Designing a minibinder against a DUF1311 domain-containing protein

The target is a DUF1311 domain-containing protein from Aristophania vespae, and the sequence used may cover just one domain.

Target sequence: MSKLMKTMLGAIALTYCVSAHAKPFTNQDAVAEAKKYKFVCGEDDKLKCRADRKQFIKEYQNAYAGDFFAQKNVAKTIWKHRDGQDLNSQIGACAWETIVVRTDTIYKNGIEIYDQKDMCSHLSGDDKPPQSYAPADVVEKKIEEIKKNIQARTVHLVNVEEMDFDVKRDHEESHAGVGWSDKY

Starting minibinder, 63 residues: VTPAEEREAFEILEDIDAALIVLEDPRSNDEESRAKAAANLEDALRRLAEFIERYGPEPVLQQ

Predicted structure:
Amino acid sequence: MSKLMKTMLGAIALTYCVSAHAKPFTNQDAVAEAKKYKFVCGEDDKLKCRADRKQFIKEYQNAYAGDFFAQKNVAKTIWKHRDGQDLNSQIGACAWETIVVRTDTIYKNGIEIYDQKDMCSHLSGDDKPPQSYAPADVVEKKIEEIKKNIQARTVHLVNVEEMDFDVKRDHEESHAGVGWSDKY
Amino acid sequence: VTPAEEREAFEILEDIDAALIVLEDPRSNDEESRAKAAANLEDALRRLAEFIERYGPEPVLQQ
Repeated sequence: MSKLMKTMLGAIALTYCVSAHAKPFTNQDAVAEAKKYKFVCGEDDKLKCRADRKQFIKEYQNAYAGDFFAQKNVAKTIWKHRDGQDLNSQIGACAWETIVVRTDTIYKNGIEIYDQKDMCSHLSGDDKPPQSYAPADVVEKKIEEIKKNIQARTVHLVNVEEMDFDVKRDHEESHAGVGWSDKY
Repeated sequence: VTPAEEREAFEILEDIDAALIVLEDPRSNDEESRAKAAANLEDALRRLAEFIERYGPEPVLQQ
């Protein structure tokens, strides 16, 4: 009795200590991480690029809250506005899109796999110059870091209403069987 | 307006937006995160006021 209770209390205290030392991943942490991604904005689309930047910072919180569409949108936005010399943007886009591909959800439409191949092919190195590569284990480390931080969130929301700049197009393309010529 | 003034104005406005995104999100109930975002907002608003006094409002208005 006494020995078993001491063992159980010790285990509970150790669990509490570990939990108390495990730092939650907050909305502020997500926003701070989002701000580290450098956007290249051309003069011809400067206003749209800045609007994309503001929406990206907002959606980065939602991506860490587990919002599938936010995760798709942050990957695409990093990729779209990437500095070609910034491997962190390439790693980030590849990592977020890989999480999207691995998510079991009815909202996937198959385009996610093509986007992942595009974003990650610049990192895997079959045809790339050596300086363009990040090792596959670096990408997997980033994926595990993101997944750990998603689970460490103090708030978990599923919210499909917060991002709209690429979500509607992806949804329409998954249901379209015809040409795109009247879209753009 | 110079490119350096434009970049600084953008960064200040981005810092304001980032703090407000945290503070206005009902999902941000964590007191530590909210306190940090509030401090960041106060700092960014002070930098905005100082920027406008130094360079005028035009670089901010052009964002």

The site is largely helical. It includes the target's basic Lys35, Lys46, Arg50, Arg53, Lys54 and Lys58, hydrophobic Val31 and Ile57, and polar Thr26, Asn27 and Gln28. The binder meets it with two helices and the loop between them. Every structure and outcome here is a computed prediction, and none comes from an experiment. Each round edits the current lead, the best design so far, and is compared with it.

Round 1. Changing alanine 18 to serine, in the binder's first helix, is expected to help. Like alanine, serine only grazes the target's Val31, Lys35 and Ile57, while the binder's Phe10 gains packing against Arg53. A small hydroxyl may suit the lysine nearby, but its contacts do not explain the gain. This design becomes the current lead.

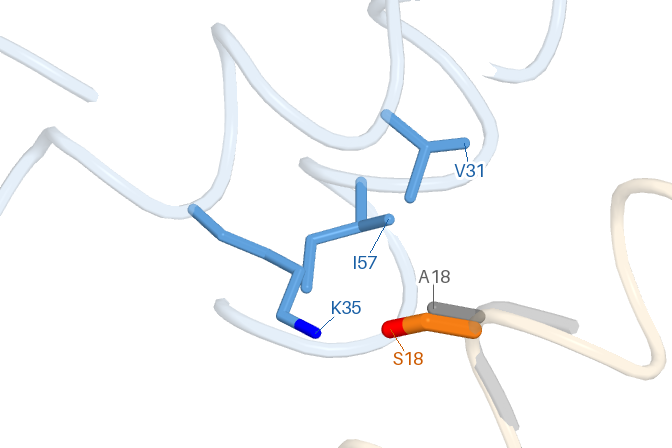
Alanine 18 to serine near Val31, Lys35 and Ile57, with the old side chain gray, the new one orange and target residues blue. Here and below, any dashes link polar atoms that lie close in one sampled model; only those that persist from model to model count as bonds in the text.

Round 2. With serine 28 to aspartate and aspartate 30 to glutamine in the loop, and lysine 36 to glutamine in the second helix, the modelled interaction gets stronger. Position 28 trades a hydrogen bond to the target's Asn27 for packing against Asn27 and Val155. Gln30 rests on the target's Thr26, which aspartate only brushed, and Gln36 keeps lysine's contact with the target's Gln28. Closer loop packing may contribute, though no edit can be credited alone. All three are kept.

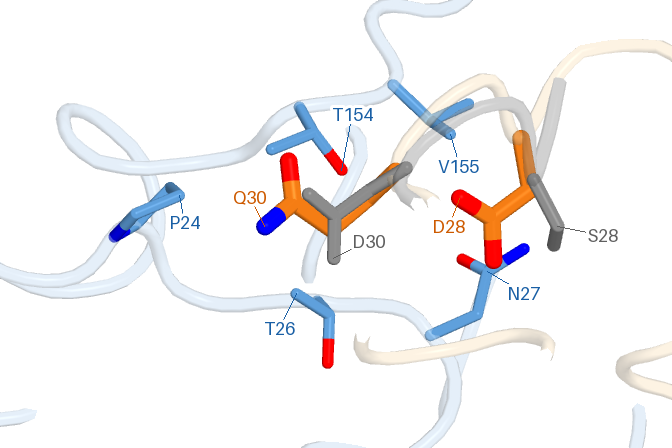
Serine 28 to aspartate and aspartate 30 to glutamine near the target's Thr26, Asn27 and Val155, with the old binder laid onto the new pose.

Round 3. Changing alanine 35 to valine, in the second helix, leaves the modelled interaction about the same. Neither side chain makes steady contact with the target, so the extra bulk apparently has nothing to act on. The current lead stands.

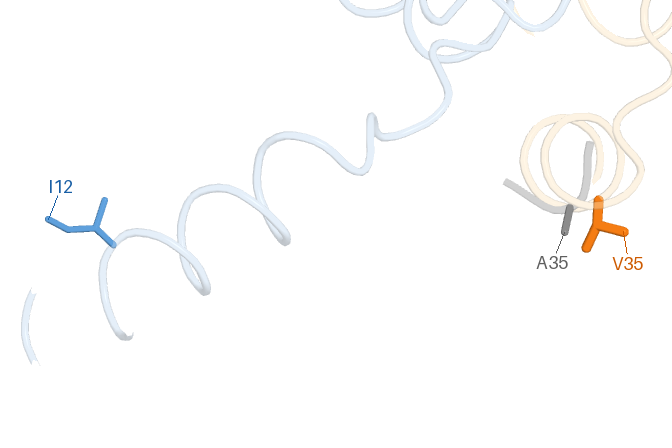
Alanine 35 to valine, shown with the target's Ile12.

Round 4. Phenylalanine 10 to alanine in the first helix, with alanine 37 to arginine in the second, is expected to hurt greatly. Phe10 lay against the target's Arg50 and Arg53, and Ala37 just reached its Gln28. The variant cannot be placed reliably on the target. Aromatic rings pack well against arginine, so losing this one may be costly, but the bulky Arg37 could also be responsible. Both edits are dropped.

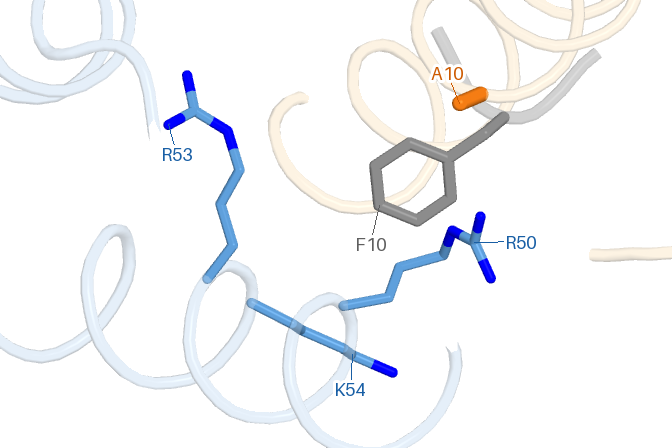
Phenylalanine 10 to alanine near the target's Arg50, Arg53 and Lys54.

Round 5. After glutamate 6 to asparagine in the first helix and asparagine 40 to tyrosine in the second, the modelled interaction gets much weaker. Asn6 loses glutamate's salt bridges to the target's Lys46 and Arg50. Tyr40 packs against the target's Gln28, which asparagine hardly reached, and hydrogen-bonds to Lys35, while the binder's Gln36 gains a bond to Thr26. However, the binder's Phe10, Ile21 and Val22 each lose some packing, suggesting a less well seated first helix. Neither edit is kept.

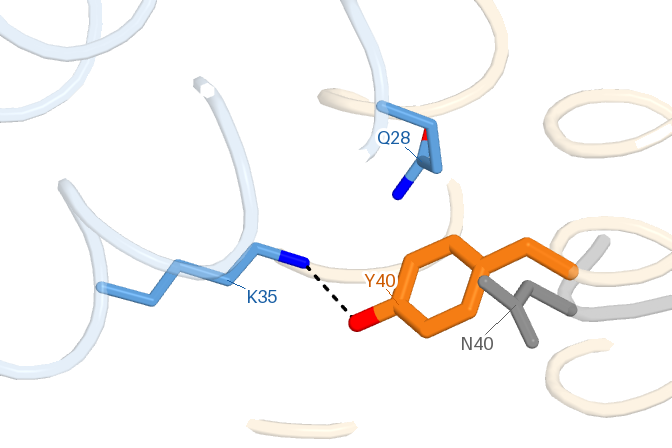
Asparagine 40 to tyrosine beside the target's Gln28 and Lys35.

Round 6. On its own, glutamate 6 to leucine is expected to hurt badly. The salt bridges to the target's Lys46 and Arg50 vanish, leucine finds no lasting contact, and the binder's Phe10 leaves Arg53. This end of the helix appears to need a charged partner for the target. The edit is discarded.

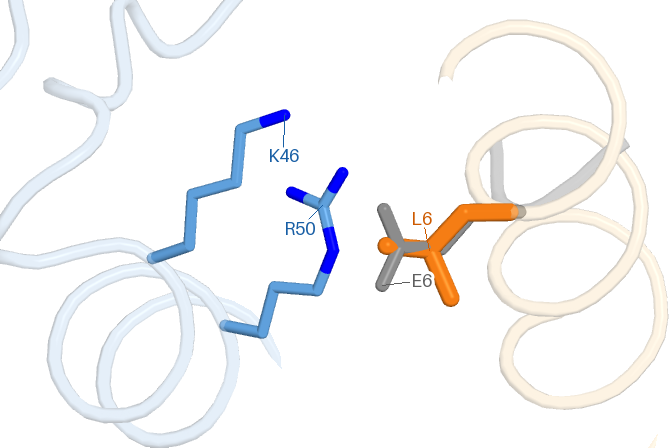
Glutamate 6 to leucine near the target's Lys46 and Arg50.

Round 7. Changing glutamate 14 to aspartate, in the first helix, makes the modelled interaction much stronger. Glutamate packed against the target's Arg53 and Ile57 and formed a salt bridge with Arg53. Aspartate gives up Ile57 but bridges both Arg53 and Lys35. The binder's Leu13 now packs on Arg50, Asp17 replaces Glu6 as that arginine's salt-bridge partner, and Ser18 hydrogen-bonds to Lys35. The same charge on a shorter side chain probably lets the helix settle more snugly. This is the new current lead.

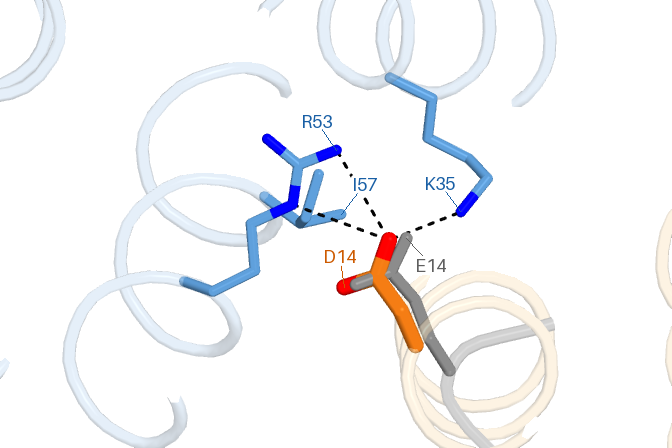
Glutamate 14 to aspartate among the target's Lys35, Arg53 and Ile57.

Round 8. Glutamate 6 to arginine, together with glutamine 63 to isoleucine at the binder's C-terminus, is expected to help. Position 6 switches its salt bridge from the target's Lys46 to Glu43, so the reversed charge still finds a partner. Ile63 packs against the target's Arg50, which glutamine only skimmed, and the binder's Phe10 exchanges Arg53 for Cys49. Either edit could supply the gain, and both are carried forward.

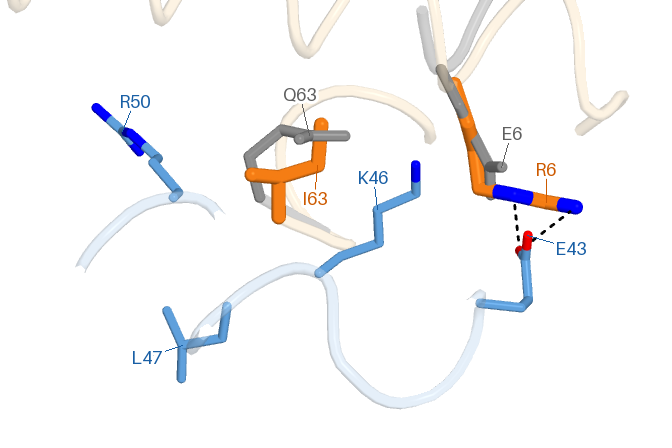
Glutamine 63 to isoleucine and glutamate 6 to arginine near the target's Glu43, Lys46, Leu47 and Arg50.

Round 9. Arginine 6 to asparagine, serine 18 to tryptophan and aspartate 28 to glutamine together make the modelled interaction far weaker. The old residues engaged the target's Glu43, Lys35 and Asn27, respectively, and the variant has no dependable binding pose. Tryptophan may be too large for serine's space, and asparagine cannot form a salt bridge, but the effects cannot be separated. None is kept.

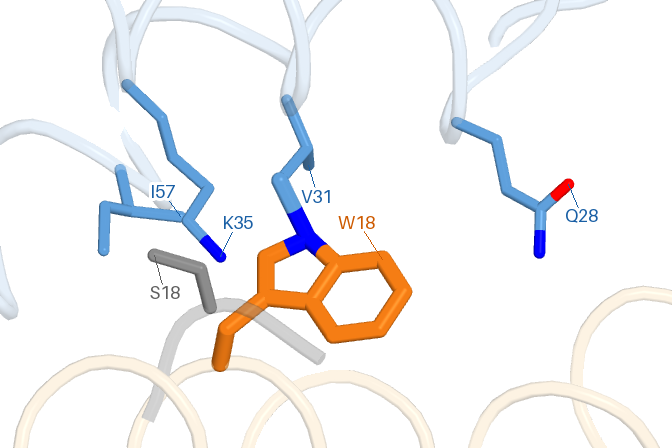
Serine 18 to tryptophan near the target's Gln28, Val31, Lys35 and Ile57.

Round 10. Changing aspartate 17 to isoleucine, in the first helix, is expected to hurt severely. Isoleucine still packs against the target's Lys54 but loses the salt bridge to Arg50. The binder's Leu13 also leaves Arg50, and Phe10 leaves Cys49, suggesting that the charge pair supports the neighbouring packing. Aspartate stays.

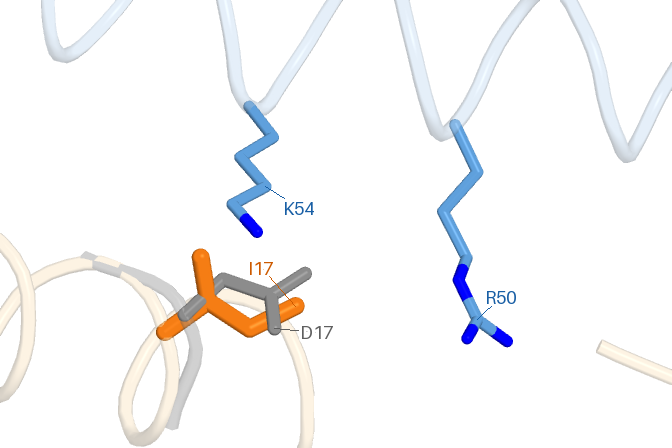
Aspartate 17 to isoleucine beside the target's Arg50 and Lys54.

Round 11. With arginine 6 to glutamate and aspartate 15 to asparagine, both in the first helix, the modelled interaction gets weaker. Position 6 returns from the target's Glu43 to Lys46, and the binder's Phe10 loses Cys49. Asn15 offers the target's Lys35 a hydrogen bond in place of a salt bridge, probably a poorer match for its charge. Either change may account for the decline, and both are dropped.

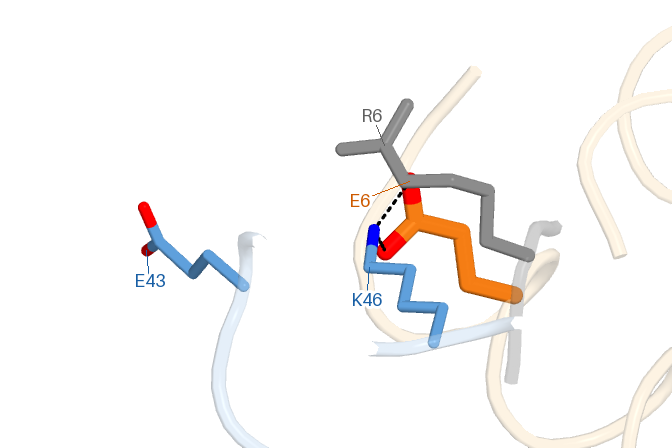
Arginine 6 to glutamate near the target's Glu43 and Lys46.

Round 12. Arginine 27 to glycine in the loop, with serine 33 to alanine and alanine 37 to glutamine in the second helix, is expected to hurt greatly. Glycine loses arginine's hydrogen bond to the target's Asn62 and most of its contact with Val155. Ala33 gives up serine's packing on the target's Thr26 and its bond to the Gln28 backbone, although Gln37 now bonds to and packs against Gln28. The binder's Val22 and Asp25 also release Asn27, Phe10 shifts, and Arg6 nears the like-charged Lys46. Lost polar anchors and a more flexible loop could both contribute. The current lead is unchanged.

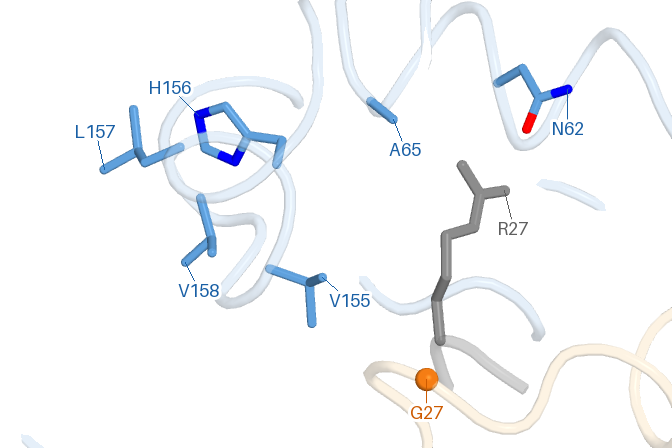
Arginine 27 to glycine near the target's Asn62, Val155 and Leu157.

Round 13. Changing asparagine 40 to aspartate makes the modelled interaction much weaker. Aspartate hydrogen-bonds to the target's Gln28, which asparagine scarcely touched, and the binder's Asp28 gains a bond to the target's Asn27. These added contacts leave the decline unexplained. Asparagine is retained.

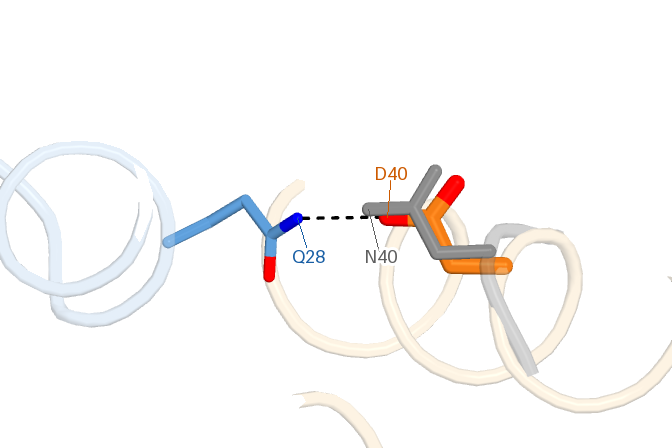
Asparagine 40 to aspartate beside the target's Gln28.

Round 14. Leucine 13 to glycine in the first helix, with glutamine 30 to leucine in the loop, is expected to hurt badly. Leucine's packing on the target's Arg50 gives way to a backbone hydrogen bond, and the binder's Phe10 loses Cys49. Position 30 moves from the target's Thr26 and Thr154 to Pro24. Glycine tends to destabilize helices, and leucine may suit the threonines less well, but neither effect is tested alone. Both edits are discarded.

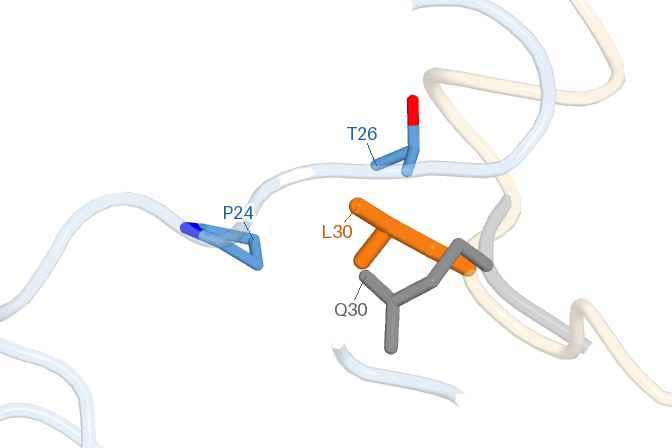
Glutamine 30 to leucine near the target's Pro24 and Thr26, with the old binder laid onto the new pose.

Round 15. Changing isoleucine 21 to leucine, in the first helix, is expected to make little difference. Both pack against the target's Lys54, Ile57 and Lys58, where isoleucine and the lysines' carbon chains seem to accept either hydrophobic shape. The current lead keeps Ile21.

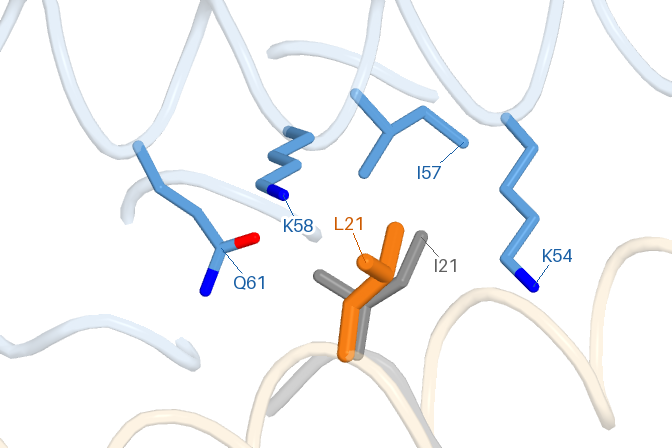
Isoleucine 21 to leucine among the target's Lys54, Ile57, Lys58 and Gln61.

Round 16. With aspartate 28 to histidine in the loop, the modelled interaction gets weaker. Both residues pack against the target's Asn27, so the contacts offer no clear reason. Aspartate's smaller size or its charge may suit the loop better. The edit is dropped.

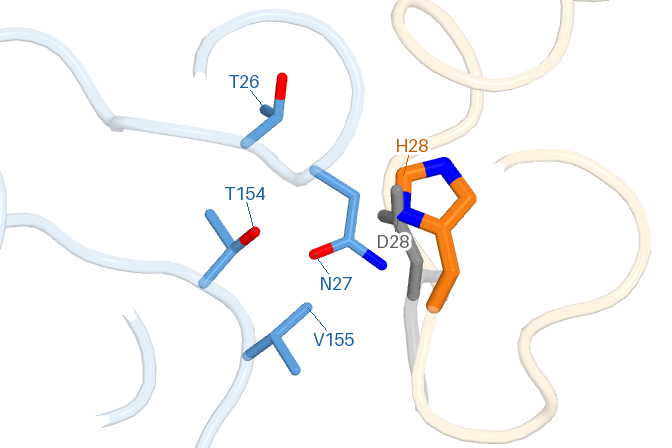
Aspartate 28 to histidine near the target's Thr26, Asn27, Thr154 and Val155.

The best design overall comes from round 8 and carries Arg6, Asp14, Ser18, Asp28, Gln30, Gln36 and Ile63. Its modelled interaction is far stronger than the starting design's, and its interface is predicted with confidence.

Final sequence: VTPAERREAFEILDDIDSALIVLEDPRDNQEESRAQAAANLEDALRRLAEFIERYGPEPVLQI

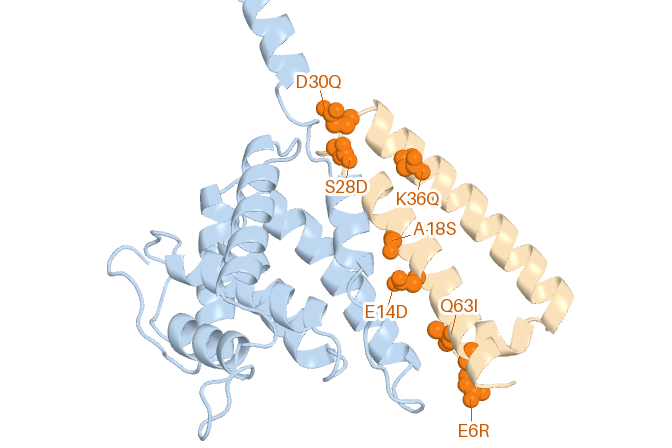
The final complex, with the target pale blue, the binder pale orange and side chains that differ from the start as orange spheres.

The predictions favor a first helix that meets the target's basic residues with acids. The clearest evidence is for a short aspartate at binder position 14, between the target's Lys35 and Arg53, and another at 17, paired with Arg50. Asp15 and a small Ser18 also engage Lys35. Position 6 appears to need a long, charged side chain, with arginine reaching the target's Glu43 in the best design.

Around these charges, the predictions favor aromatic or hydrophobic packing: the binder's Phe10, Leu13 and Ile63 against the target's Arg50, and isoleucine or leucine at 21 against Ile57. The binder's polar Arg27, Asp28, Gln30, Ser33 and Gln36 cover the region around the target's Thr26, Asn27, Gln28 and Asn62, though most were changed only in combination. The binder edits to avoid are leucine at 6, isoleucine at 17, histidine at 28 and aspartate at 40. Less certainly, the predictions also discourage a bulky residue at 18 and cutting back the side chains at 10, 13, 27 or 33.